Scientist: The target is a DUF2267 domain-containing protein from Hyphomicrobiales: MDELVDRLVTTVGISREQAELALSNMLGFLKQAGPPDKVAELVERLPGAESVQTPRGGMGGMIGAMAAYNSLTSAGLDMGQIQGVARELIAYAKLHAGDELVNDVVASVPGLNQFA

The starting nanobody, numbered sequentially along its chain, is: QVQLVESGGGLVQAGGSLRLSCAASGRTYRIILMGWFRQAPGKEREFVAAIFLVFGLTYYADSVKGRFTISRDNAKNTVYLQMNSLKPEDTAVYYCAAAVRGRGSSDPPGLMEYWGQGTQVTVSS

Co-folded model of the target and the binder:
Amino acid sequence: MDELVDRLVTTVGISREQAELALSNMLGFLKQAGPPDKVAELVERLPGAESVQTPRGGMGGMIGAMAAYNSLTSAGLDMGQIQGVARELIAYAKLHAGDELVNDVVASVPGLNQFA
Amino acid sequence: QVQLVESGGGLVQAGGSLRLSCAASGRTYRIILMGWFRQAPGKEREFVAAIFLVFGLTYYADSVKGRFTISRDNAKNTVYLQMNSLKPEDTAVYYCAAAVRGRGSSDPPGLMEYWGQGTQVTVSS
Repeated sequence: MDELVDRLVTTVGISREQAELALSNMLGFLKQAGPPDKVAELVERLPGAESVQTPRGGMGGMIGAMAAYNSLTSAGLDMGQIQGVARELIAYAKLHAGDELVNDVVASVPGLNQFA
Repeated sequence: QVQLVESGGGLVQAGGSLRLSCAASGRTYRIILMGWFRQAPGKEREFVAAIFLVFGLTYYADSVKGRFTISRDNAKNTVYLQMNSLKPEDTAVYYCAAAVRGRGSSDPPGLMEYWGQGTQVTVSS
């Protein structure tokens, strides 16, 4: 994960703290929203991803998603930077876990295909 | 600010389908979550479905999972609710609602800053 954080700092143009916050939130939502078997396999191939807390689903998940977005914007990220982190995370995941697994995960979550 | 206009409500027989639309206008760039709530006579307004616009994540009340589908058209700032296999207990006024960045709450109605006027859905047995 440190490699990905360094890449986000350079490519997205955000601080290391912003990158770590964004990655933690996005990995959490991926773990919550993706198919459990595929997500478990993906997490095994991404060192450090298993320590990320999985947010609640349903209404609690929606409230949590809003809180996470507000946290990122309060930390200074704009929507383009947040979307840039998502793109880099997916690319990094493909590099370490393979295109097929990652494509299966993102295909199962509406709206994530745009970042693949 | 932001205006939300619902359409597509009406009368339908049980087992039927309806598609609701919600068009957003004004300062729509502020909206990060759009969704639907409903209120039957004598009951509290309840959450139905929502879509998180940043990533397209969808959320559903348990009572509608598998029957209702929320979707969006970002080019038109419009959100849709496809309602299939309708039951008489789905009869209610359906409200479109939107949350903007910076808004927080411990419950879904409290997240919503903007509300539409509502559209009546009546499901006859």

Every structure and change in binding here is a computational prediction, not a measurement.

What does F52W/A99D do to the binder?

Colleague: It is expected to hurt. Binder Phe52, in CDR2, rests against target Ala65 and Tyr69, and Ala99, in CDR3, against target Met66. The mutant cannot be placed reliably, so its contacts are unknown. A larger ring may crowd the helix, or aspartate may sit poorly beside nonpolar methionine, but the two effects cannot be separated.

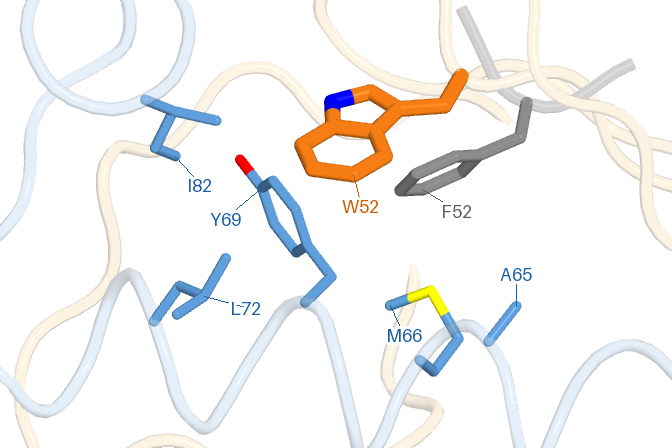
F52W is shown near target Ala65, Met66 and Tyr69, with the old side chain gray, the new one orange and target residues blue. Only one of the repeated predictions is pictured each time, with dashes for its possible hydrogen bonds; the text goes by what most predictions agree on, which may be fewer bonds.

Scientist: What about F55M in the starting design?

Colleague: That mutant is expected to be a weaker binder. Phe55 in CDR2 lies against a hydrophobic patch of target Met26, Ile82, Ala86, Leu112 and Phe115. Flexible methionine may cover it less well than a broad ring, although there is no dependable pose to show this.

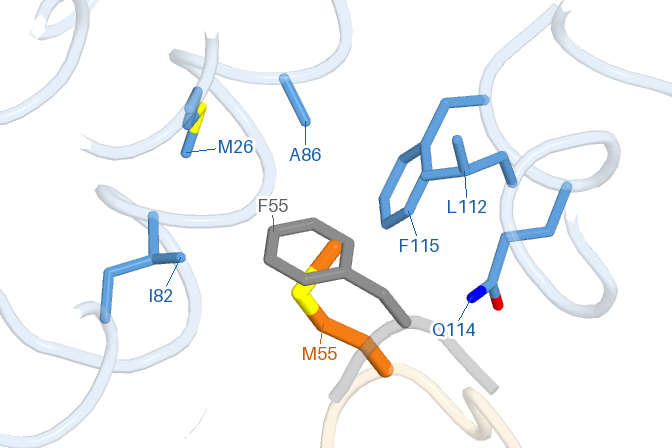
F55M is shown among target Met26, Ile82, Ala86, Leu112 and Phe115.

Scientist: And S106R, in CDR3?

Colleague: It is expected to help, and the mutant becomes the best design so far. Serine and arginine both only graze target Ile63. Elsewhere, binder Val54 gains contact with target Met79, while binder Ala99 loses target Met66. These shifts do not clearly explain the gain.

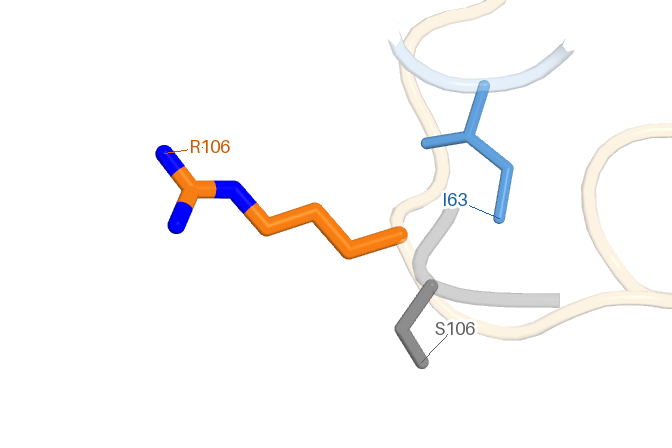
S106R is shown beside target Ile63.

Scientist: With Arg106 in place, how does L57M/R103S fare?

Colleague: It is predicted to destabilize the complex greatly. Beforehand, Leu57 in CDR2 contacts target Phe29 and Val109, and Arg103 in CDR3 has a backbone hydrogen bond to target Asn70. No trustworthy arrangement emerges for the mutant, and either substitution, or both, could be responsible.

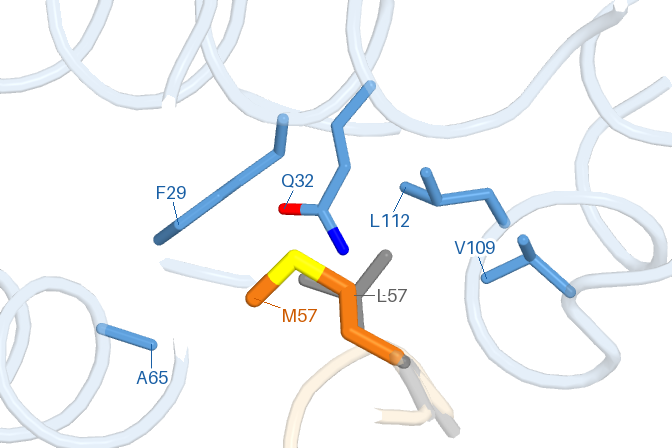
L57M, laid onto the earlier design's pose, is shown near target Phe29, Val109 and Leu112.

Scientist: What happens with T58I/P109A?

Colleague: This is expected to be a stronger binder, so both substitutions are carried forward. In CDR2, Thr58 brushes target Gln32, whereas Ile58 brushes target Pro110. Binder position 109, in CDR3, has no lasting target contact either way. Binder Phe55 loses target Leu112, and binder Leu57 loses target Val109. Isoleucine may suit the nonpolar proline, or alanine may relax CDR3, but neither can be credited alone.

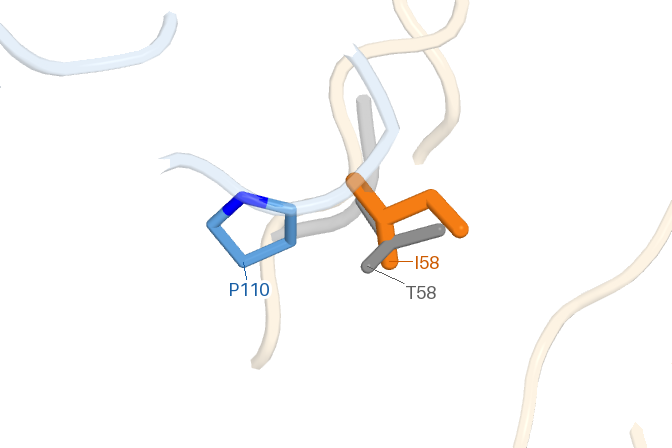
T58I is shown beside target Pro110, with the old binder laid onto the new pose.

Scientist: How does F55M behave in this new background?

Colleague: Again it is expected to hurt. Binder Met55 keeps target Ala86 and Phe115 but gives up the ring's contacts with Met26 and Ile82. It gains a backbone hydrogen bond to target Gln114, as binder Arg103 does to target Asn70. Those bonds apparently do not make up for poorer coverage of the patch.

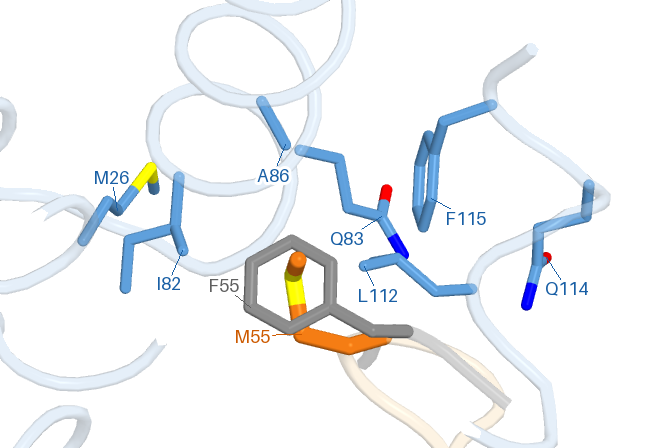
F55M is shown with target Met26, Ile82, Ala86, Gln114 and Phe115.

Scientist: And F52M/R103K?

Colleague: Expect a much weaker binder. Binder Met52 retains target Ala65 and Tyr69 but loses Met66. Binder Arg103 lightly touches target Met66, Ala67 and Asn70, while lysine skims only Asn70. Binder Gly102 gains a backbone hydrogen bond to that asparagine. Both substitutions give up contact with target Met66, which may be the cost.

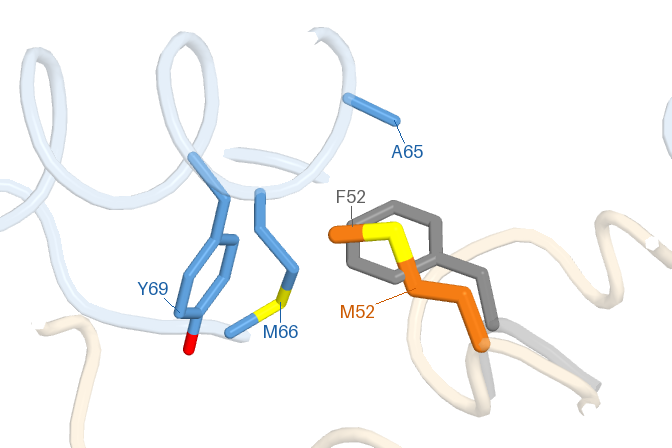
F52M is shown against target Ala65, Met66 and Tyr69.

Scientist: What does G102L do?

Colleague: It is predicted to destabilize the complex severely. Gly102 in CDR3 makes glancing contact with target Met66, Tyr69 and Asn70, and with leucine the binding pose is uncertain. Glycine needs little room and permits unusual backbone angles, so the loop may depend on either property here.

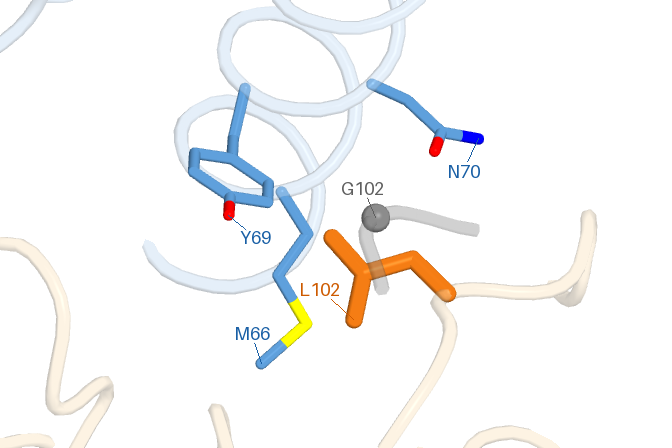
G102L is shown near target Met66, Tyr69 and Asn70.

Scientist: How about I32Y/S105D?

Colleague: The pair is expected to hurt badly. In CDR1, Tyr32 meets target Met66 and Tyr69, just as isoleucine does. In CDR3, Asp105 loses serine's faint contact with target Ile63. Binder Phe55 gains target Phe29, but binder Phe52 loses target Met66, and binder Pro108 and Leu111 lose target Met62. The added bulk or charge may unsettle the fit around these methionines.

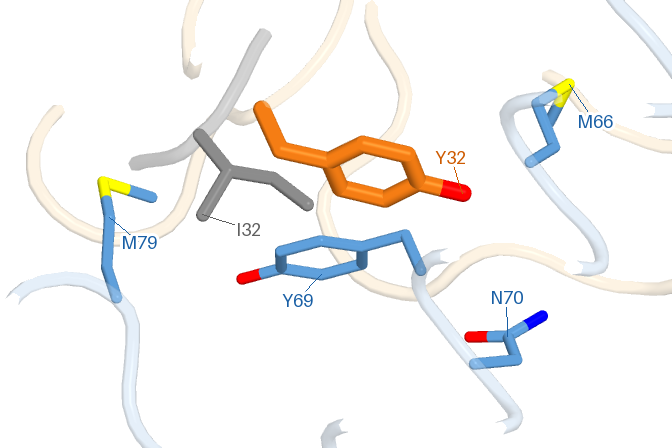
I32Y is shown with target Met66, Tyr69, Asn70 and Met79.

Scientist: And L57R?

Colleague: A weaker binder is expected. Binder Leu57 sits against target Phe29 and Leu112, whereas arginine leans on target Val109, and binder Phe55 picks up Leu112. A charged side chain probably suits this greasy surface less well than leucine does.

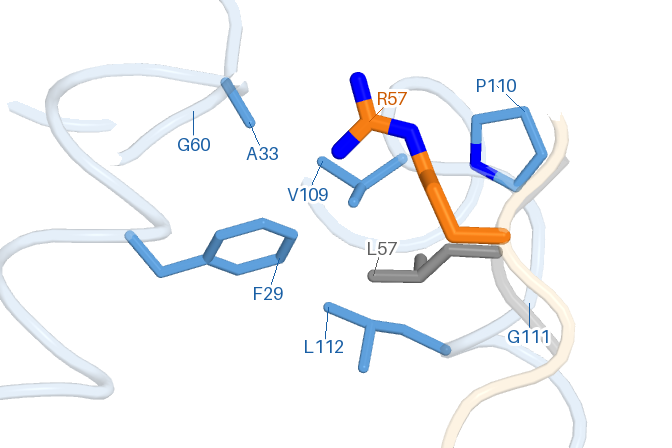
L57R is shown near target Phe29, Val109 and Leu112.

Scientist: What comes of V54G/F55V?

Colleague: It is predicted to destabilize the complex. Binder Gly54 keeps the backbone hydrogen bond to target Gln83 but lacks valine's contacts with Tyr69 and Met79. Binder Val55 keeps target Phe115 and adds a backbone hydrogen bond to Gln114, while losing Met26, Ile82 and Ala86. Binder Phe52 and Tyr59 gain target Met62 and Ala65, respectively. Still, the smaller pair probably buries too little hydrophobic surface.

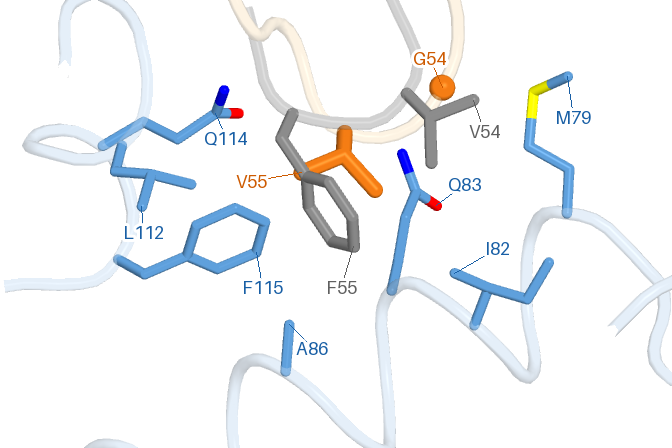
V54G/F55V is shown with target Met79, Ile82, Gln83, Ala86 and Phe115.

Scientist: What about G104N, in CDR3?

Colleague: It is predicted to stabilize the complex and joins the best design so far. Glycine just reaches target Asn70, and asparagine lightly touches Ala67 as well. Binder Phe55 also gains contact with target Gln83. A small polar side chain may suit this edge of the interface, though such light contacts leave the cause unclear.

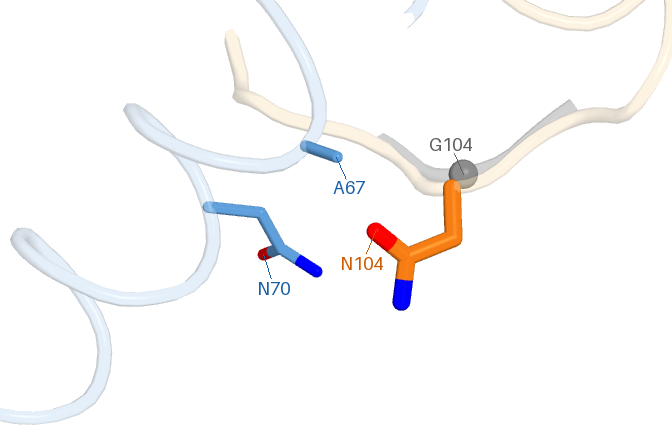
G104N is shown beside target Ala67 and Asn70.

Scientist: From there, what does A50L do?

Colleague: It is expected to hurt a great deal. Ala50 in CDR2 hardly reaches target Met62, while leucine presses against it. Binder Leu111 loses target Ile63, binder Arg103 loses a backbone-to-backbone hydrogen bond with target Met66, and binder Phe55 trades contact with target Gln83 for a backbone hydrogen bond to Gln114. The extra bulk may push the helix away from CDR3, so that a local gain costs contacts elsewhere.

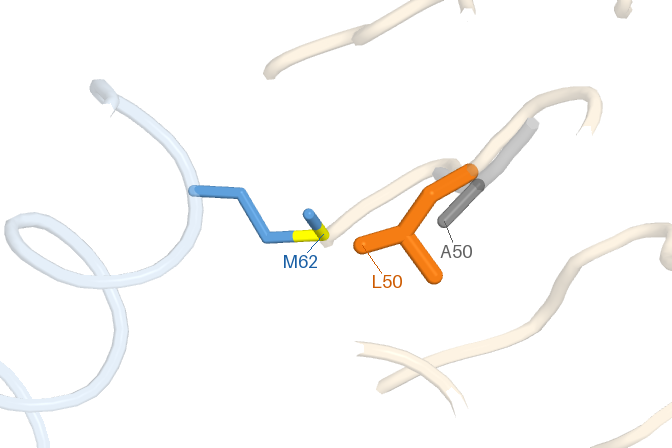
A50L is shown next to target Met62.

Scientist: And L111R?

Colleague: This mutant is expected to be a far weaker binder. Leu111 in CDR3 nestles against target Met62, Ile63 and Met66, and arginine keeps only the methionines. Binder Ile32 loses target Met66, and framework Phe47 loses target Met62. Binder Phe55 swaps target Gln83 for Met26, and new hydrogen bonds link binder Tyr59 to target Gly61 and binder Gly102 to target Asn70. They seem unable to offset a charge within a hydrophobic cluster.

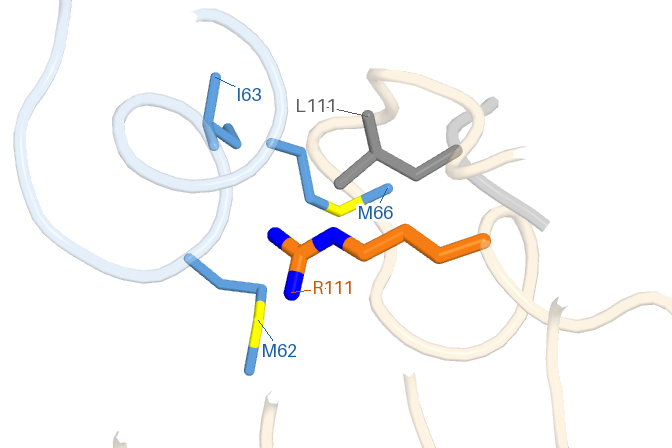
L111R is shown against target Met62, Ile63 and Met66.

Scientist: How does F52Y/Y59A fare?

Colleague: It is predicted to destabilize the complex sharply. Binder Tyr52 keeps target Ala65 and Met66 but exchanges Tyr69 for Met62. Also in CDR2, Ala59 keeps target Met62 and loses Gly61. Binder Phe47, Leu57 and Ile58 lose their links to target Met62, Leu112 and Pro110, respectively, although binder Phe55 and Arg103 gain contacts. Adding a hydroxyl or removing a ring may shift how CDR2 sits.

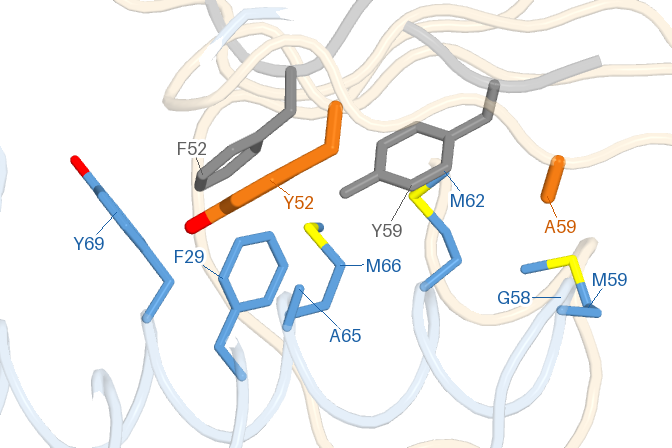
F52Y/Y59A is shown with target Met62, Ala65, Met66 and Tyr69.

Scientist: What about N104L?

Colleague: Predicted binding is essentially unchanged, so Asn104 stays. Leucine settles against target Ala67, where asparagine only brushes Ala67 and Asn70, but binder Arg103 loses its backbone hydrogen bond with target Met66. The effects may cancel, and polarity does not appear essential here.

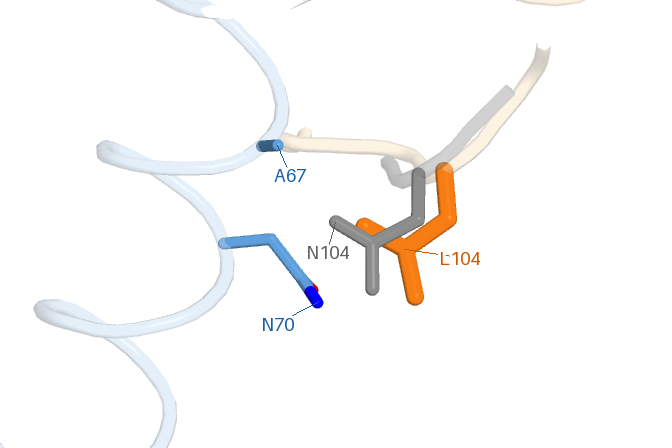
N104L is shown beside target Ala67 and Asn70.

Scientist: Which design is best overall?

Colleague: The one carrying T58I/G104N/S106R/P109A. It is expected to be a much stronger binder than the start, and its interface is modelled with confidence: QVQLVESGGGLVQAGGSLRLSCAASGRTYRIILMGWFRQAPGKEREFVAAIFLVFGLIYYADSVKGRFTISRDNAKNTVYLQMNSLKPEDTAVYYCAAAVRGRNSRDPAGLMEYWGQGTQVTVSS

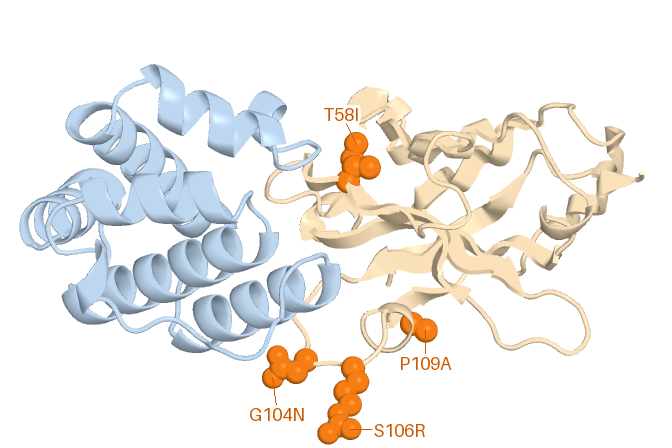
The final complex is shown with the target pale blue, the binder pale orange and the T58I/G104N/S106R/P109A side chains as orange spheres.

Scientist: So what does this target want from a binder?

Colleague: The predictions favor a close hydrophobic fit along the target helix bearing Met62, Ile63, Ala65, Met66 and Tyr69. The binder supplies aliphatic Ile32, Leu33, Pro108 and Leu111, and aromatic Phe47, Phe52 and Tyr59. Nearby, they favor phenylalanine at binder position 55, against target Ile82, Gln83, Ala86 and Phe115, and leucine at 57, against target Phe29 and Leu112. Binder Val54 covers target Tyr69 and Met79. Backbone hydrogen bonds join binder Val54, Ile58 and Arg103 to target Gln83, Pro110 and Met66, respectively.

The favored substitutions lie where contact is initially light or absent: binder Arg106, Asn104 (leucine does about as well), and Ile58 together with Ala109. The predictions disfavor leucine's bulk at binder positions 50 and 102, arginine's charge at 57 and 111, and loss of the ring at 55. Replacing binder Ile32, Phe52, Val54, Tyr59 or Arg103 also looks risky, though that evidence comes only from paired substitutions.